The target is the bacterial large ribosomal subunit protein uL22.

Target sequence: MTATAALRHLRMSPRKLRPLCNEVRGKKVGDAVSFLMACRRKAAVPLLKLVRSAVANADRKGGVDVDNLYIRELLCDQGVTMKRWLTRAKGSASPILKRSSHLKVVLDEFTQ

Starting binder sequence: SEKNRIRALIYSAQIFFHEYMIQVEHGDDPDPVQRVKDDLMATLQEIEDRGAAGDPAYRQVRAQTLAFIASQ

Co-folded model of the target and the binder:
């Protein structure tokens, strides 16, 4: 039995998310939550929300022990990059890139 | 099942508490801070309303929440 959740168009660079994704991929949900809660990086917040959504989805499906869930997959893909222009002296402008990410988590039960 | 629902609510409380701490530490806008605090307190109340006040994980996140609020 699997449960999934996604966060699309997250206004955060994949460079900040992927190290945390790599740290928690494969963990039990409880262990992943504990790790992310101890993490002081802002990138932990959306990952915690993603896990919460996936656990809620697993609960709604039924027939699964939430304490037996682990993170089977955790994907972090690059989303749309927006340009923003910073006005500089003498009328010139320089671009600022606003990167985004798409996150997907797949929870599964431990093998019996 | 009711057990799964209680576990999911406790995860939500832990996550809302973490978000609340981040918003208090880094937020300039009081509306997001108050909203996540309200969500946290409502989640804690729902766990109690469902009869799970004795759960060790609930008690821990409740104690952390109250201590953090008192320190503000």

Every structure and every effect on binding described here is a computed prediction, not a laboratory measurement.

## Variant 1

Do N to V at position 4, R to Y at position 7 and F to L at position 16, all in the binder's first helix, make a stronger binder? No, predicted binding is weaker, and the starting design remains the incumbent, our best so far.

Originally, N4 hydrogen-bonds to the backbone of target V64 and V66, R7 forms a salt bridge with target D67, and F16 rests against target R52. Losing the polar links may hurt, but the variant cannot be placed reliably on the target.

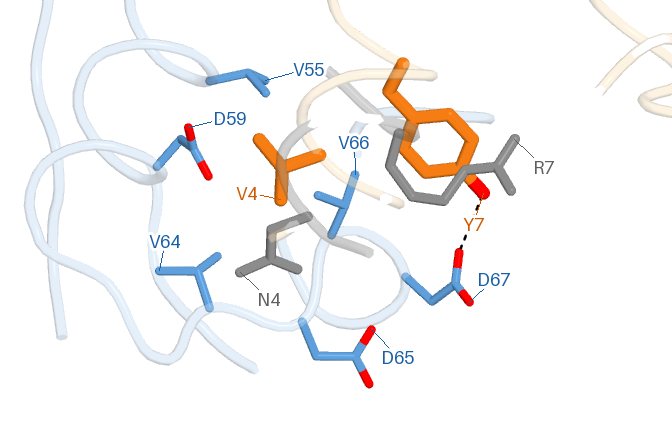
N to V at position 4 and R to Y at position 7 near target V64, V66 and D67, with old side chains gray, new ones orange and target residues blue. Here and below, any dashes link polar atoms that lie close in one sampled model; the discussion ignores those that don't recur across predictions.

## Variant 2

What is the net effect of F to G at position 16 alone? Essentially none is predicted, so the incumbent stays.

Glycine removes the ring that lay against target R52. The new binding geometry is uncertain, but that ring seems dispensable.

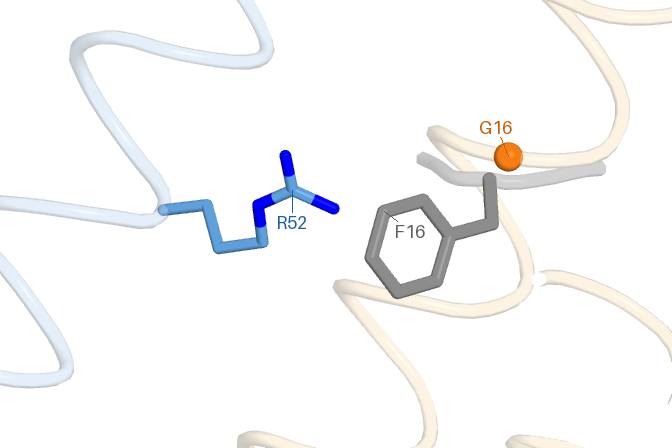
F to G at position 16, beside target R52.

## Variant 3

With F to D at position 16, does the binder hold on less or more avidly? About equally, by prediction, and the edit is not kept.

Aspartate could pair with the positive target R52, but no dependable structure shows it doing so here.

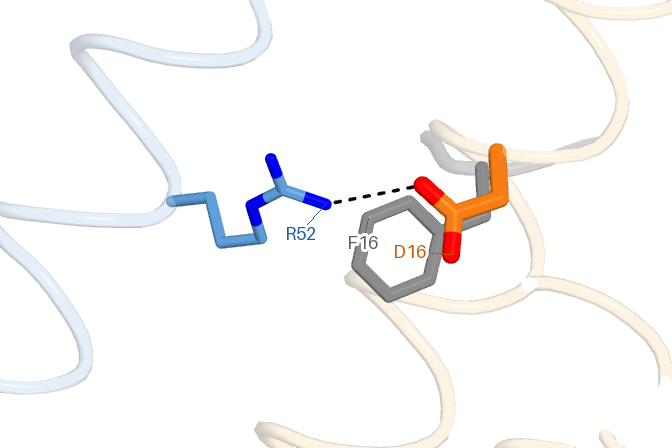
F to D at position 16, beside target R52.

## Variant 4

Are S to A at position 1 and Y to A at position 11 a gain or a loss? Seemingly a loss in predicted binding.

S1, at the binder's tip, only grazes target D59, whereas Y11 in the first helix covers target V29, G30 and V66. Losing that ring is the likelier cause, though the edits come together and the variant's placement is unresolved.

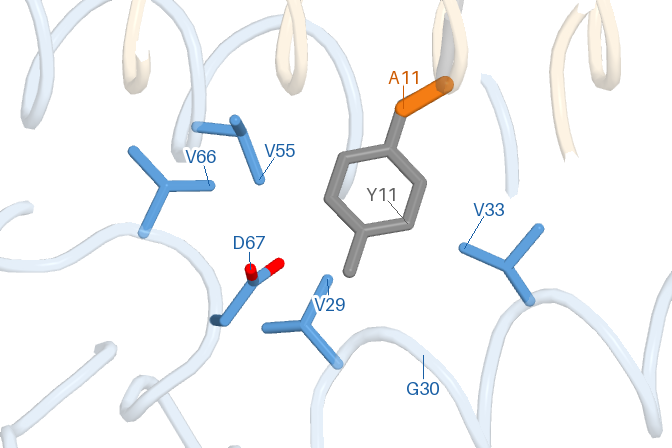
Y to A at position 11, overlaid on the incumbent's pose near target V29, G30 and V66.

## Variant 5

Is binding preserved with N to K at position 4, R to N at position 7 and E to Y at position 25? No, it is predicted to fall.

E25, far along the first helix, only brushes target R40. The new contacts are uncertain, but replacing N4 and R7 again accompanies a loss, suggesting that their hold on the target loop around V66 matters.

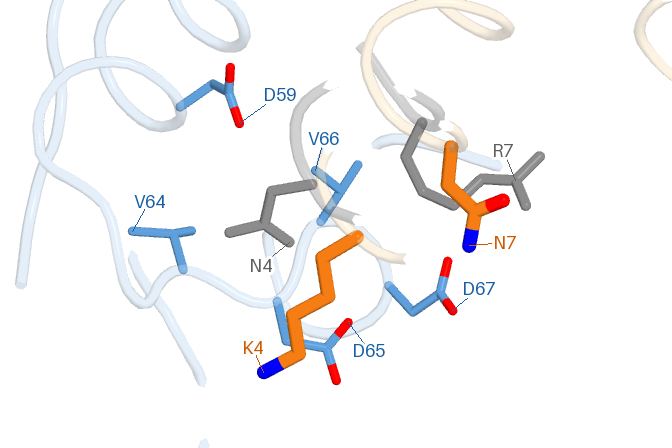
N to K at position 4 and R to N at position 7, near target V64, V66 and D67.

## Variant 6

Do S to R at position 1, Y to M at position 11 and Q to F at position 14 strengthen binding? No, it is modelled as about the same, and the incumbent stands.

Methionine may partly replace the ring against target V29 and V66, and phenylalanine may suit target M37, which Q14 touches. Without a trustworthy placement, both ideas remain guesses.

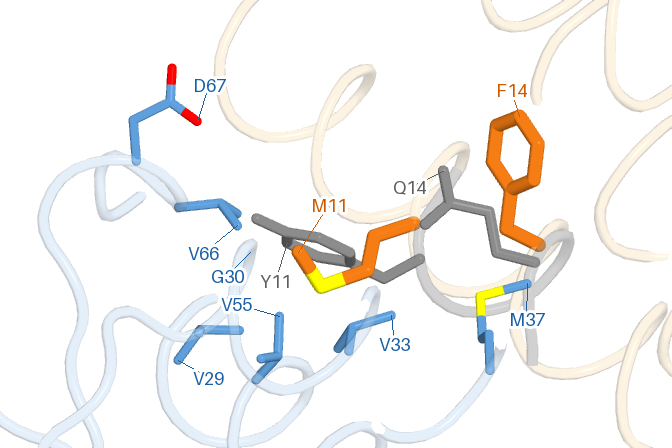
Y to M at position 11 and Q to F at position 14, near target V29, M37 and V66.

## Variant 7

What is the net effect of S to R at position 1 with F to Q at position 16? A net loss in predicted binding.

The old contacts, with target D59 and R52, do not explain this: both positions have changed before without harm, and no reliable new structure is available.

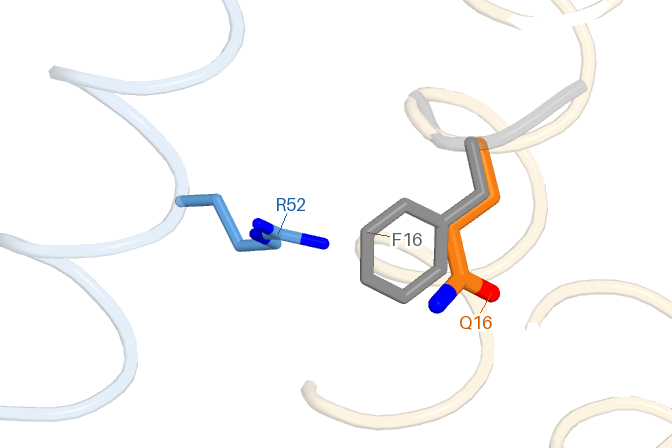
F to Q at position 16, beside target R52.

## Variant 8

Does a variant with R to D at position 7 and F to R at position 16 bind less or more avidly? Less avidly, the prediction says.

Its placement is uncertain, but in the incumbent's geometry D7 would face target D67 and R16 would face target R52. Like charges plausibly repel at either site.

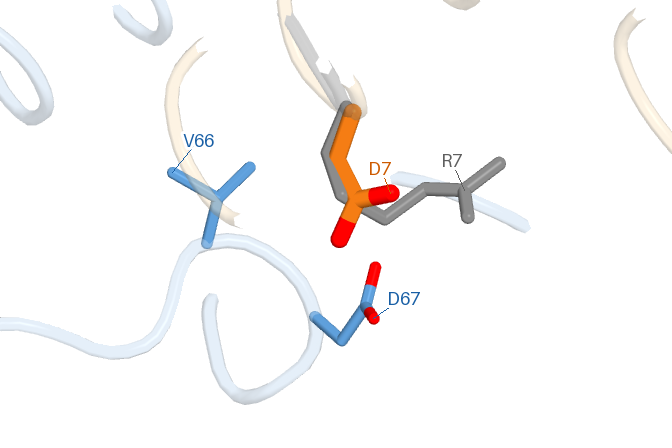
R to D at position 7, overlaid on the incumbent's pose near target V66 and D67.

## Variant 9

Would you call F to Y at position 16, H to L at position 18 and Q to E at position 60 a gain or a loss? A large predicted gain, and this becomes the incumbent.

H18 touched target M37 and L48 and hydrogen-bonded to the C39 backbone; L18 instead meets the nonpolar target A44 and V45. Neither Y16 nor E60, in the third helix, makes lasting target contact. Elsewhere, binder K3 gains salt bridges to target D65 and D67, and N4 a hydrogen bond to target D59, while Y11 and I22 lose some packing. The helix may sit better overall, but no single edit can take the credit.

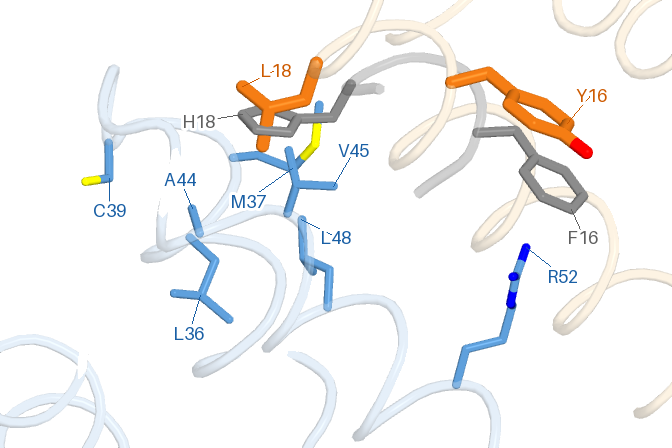
H to L at position 18 and F to Y at position 16, near target M37, A44, V45 and R52.

## Variant 10

Does binding survive E to V at position 19 and Q to V at position 64 intact? No, it is predicted to weaken.

V19 still touches target V45 but cannot replace glutamate's salt bridge to target K49. That probably matters more than losing the glancing contact between binder Q64, in the third helix, and target M37.

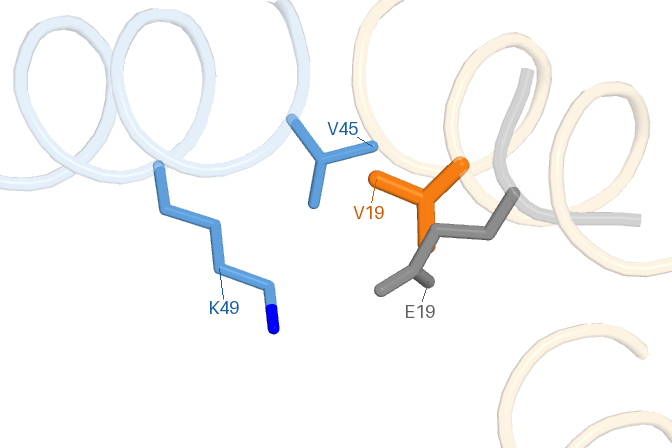
E to V at position 19, beside target V45 and K49.

## Variant 11

Is the binder stronger with Y to F at position 11, E to L at position 19 and E to L at position 25? No, it is computed to be weaker.

F11 keeps the tyrosine's contacts and adds target V51. The leucines, however, find no steady partners, and the salt bridges to target K49 and R40 vanish, which likely contributes to the loss.

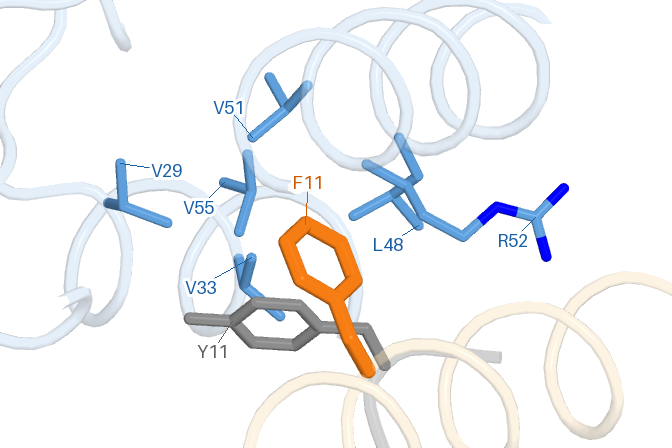
Y to F at position 11, among target V29, V33, V51 and V55.

## Variant 12

What does R to Y at position 7 do on its own? It brings a net loss in predicted binding.

Tyrosine still lies against target V66, but offers target D67 a hydrogen bond in place of a salt bridge. This isolated edit suggests that the acidic loop prefers a positive partner.

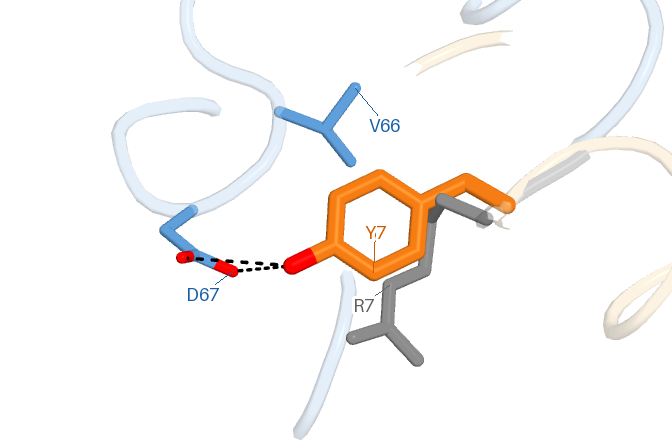
R to Y at position 7, beside target V66 and D67.

## Variant 13

Do L to Y at position 18, H to Y at position 26 and D to E at position 28 make binding less or more avid? Less avid, as modelled.

Y18 reaches further than leucine, hydrogen-bonding to the backbone of target R40 and R41. Y26 stays against target K42, while the loop residue E28 loses a faint contact there. Despite other new contacts, binder K3 loses both salt bridges, so gains at one end of the helix may carry a cost at the other.

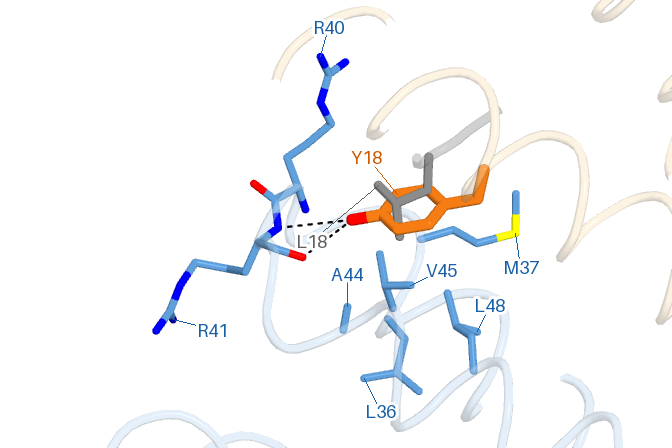
L to Y at position 18, near target M37, R40, R41 and V45.

## Variant 14

Are E to M at position 19 and I to V at position 22 a gain or a loss? Apparently a loss, going by the prediction.

M19 retains contact with target V45, and V22 with target K42, but the salt bridge to target K49 disappears. Each nonpolar replacement of E19 has accompanied a loss, though never as a lone edit.

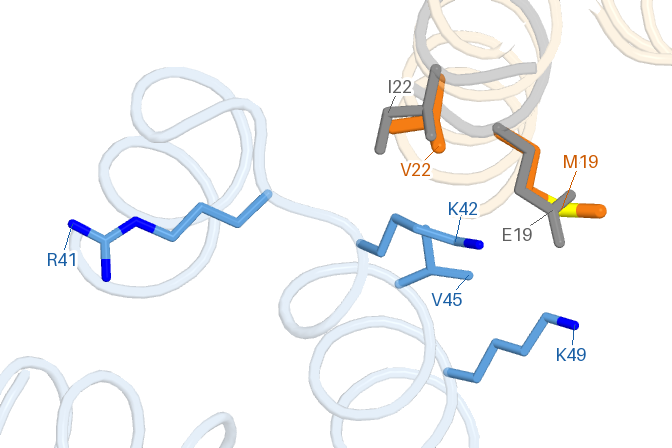
I to V at position 22 and E to M at position 19, near target K42, V45 and K49.

## Variant 15

Is binding preserved with I to T at position 15 and Y to D at position 16? Preserved and improved, by prediction, and both edits enter the incumbent.

T15 keeps isoleucine's contacts with target L48, K49 and R52, while D16 forms a salt bridge with R52 that tyrosine could not. This may outweigh the lost links from binder S12 to target R52 and binder E25 to target R40. Aspartate made no difference in variant 3, so any benefit seems to depend on its surroundings.

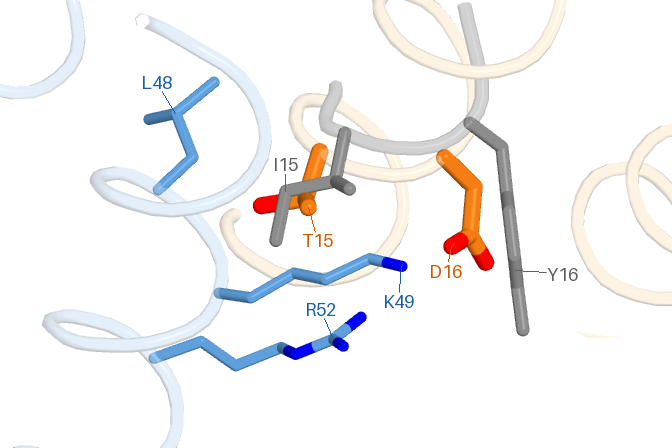
I to T at position 15 and Y to D at position 16, beside target L48, K49 and R52.

## Variant 16

Do D to Y at position 16 and L to H at position 18 give a stronger binder? No, a weaker one is predicted.

H18 keeps leucine's contacts and adds hydrogen bonds to the backbone of target L36 and C39. Yet Y16 forfeits the salt bridge to target R52, and binder N4 loses its hydrogen bond to target D59, which may tip the balance.

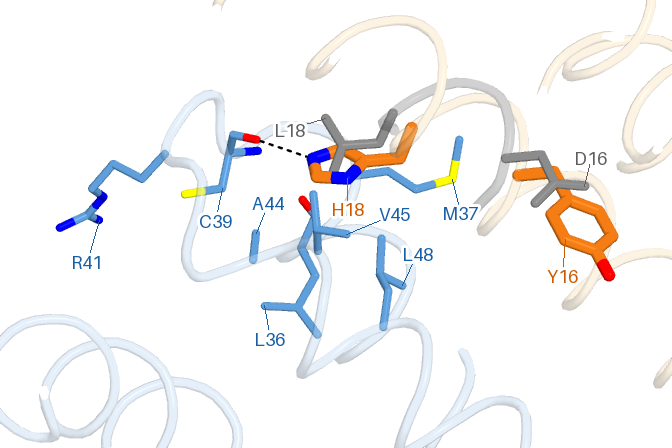
L to H at position 18 and D to Y at position 16, with target L36, C39, V45 and L48.

## Variant 17

What is the net effect of A to V at position 8? A net gain in predicted binding, so V8 joins the incumbent.

Alanine, in the first helix, had no steady contact, whereas valine reaches target V55 and A56. Its extra methyl groups probably fill a nonpolar gap between the helices.

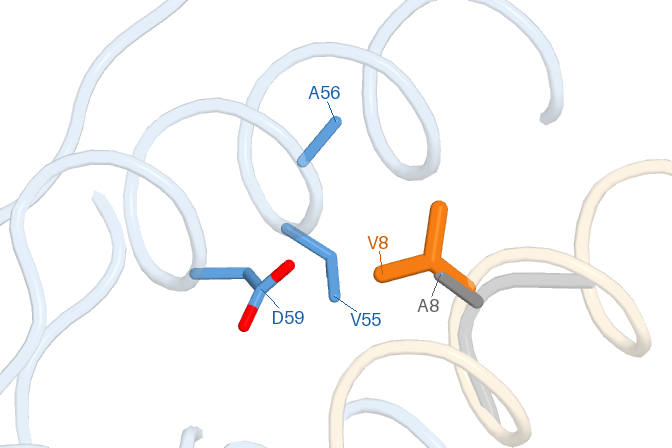
A to V at position 8, near target V55, A56 and D59.

## Variant 18

With L to H at position 18 and Q to G at position 23, is the target bound less or more avidly? More avidly, by prediction, and both edits are kept.

H18 again hydrogen-bonds to the backbone of target L36 and C39, which leucine's side chain cannot do, and binder E25 regains its salt bridge to target R40. Position 23 has no lasting target contact before or after. Unlike variant 16, this one carries V8, D16 and G23, so histidine alone cannot be credited.

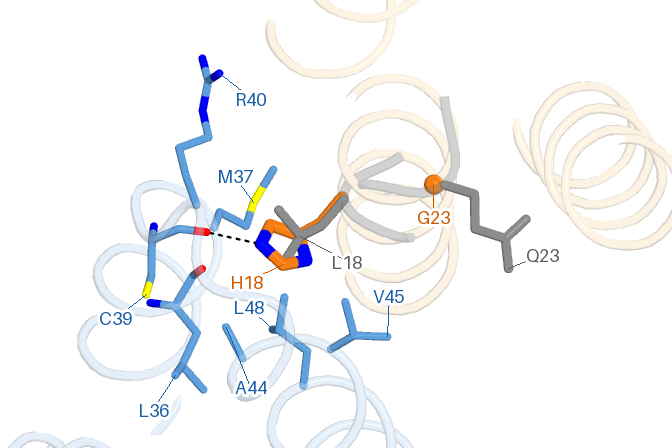
L to H at position 18 and Q to G at position 23, with target L36, M37, C39 and R40.

## What this target wants

Variant 18 is the best overall, with predicted binding far better than the start. It carries forward V8, T15, D16, G23 and E60, with histidine restored at position 18.

Final binder sequence: SEKNRIRVLIYSAQTDFHEYMIGVEHGDDPDPVQRVKDDLMATLQEIEDRGAAGDPAYREVRAQTLAFIASQ

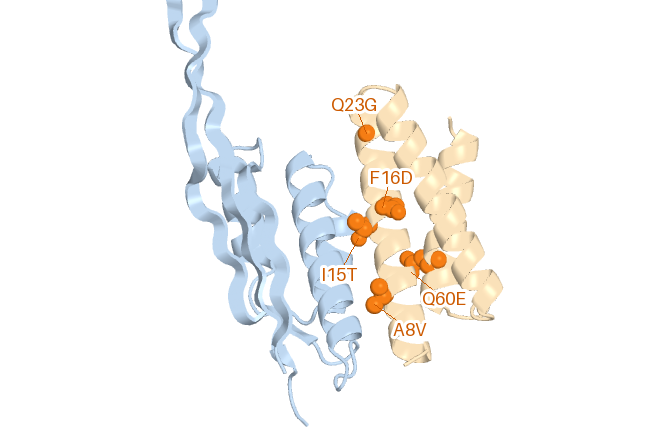
The final complex, with the target pale blue, the binder pale orange and side chains that differ from the start as orange spheres.

The predictions favor one binder helix with a well-packed middle and charges matched to the target's. At one end, K3, R5 and R7 supply positive charge for target D59, D65 and D67, while the amide of N4 bonds to the target loop's backbone. In the middle, a compact nonpolar side chain at position 8 and a large one at 11 cover target valines, supported by Q14 and T15. Position 18 suits leucine or histidine, depending on context. Further along, acidic E19, E25 and D28 pair with target K49, R40 and K42 respectively, while M21, I22 and H26 add packing.

Position 16 needs no ring; aspartate there accompanies a gain, although its salt bridge is not among the final contacts. The predictions argue against removing the positive charge at 7 and, less certainly because other edits came along, against replacing N4, shrinking 11 to alanine, placing tyrosine at 18 or making 19 nonpolar.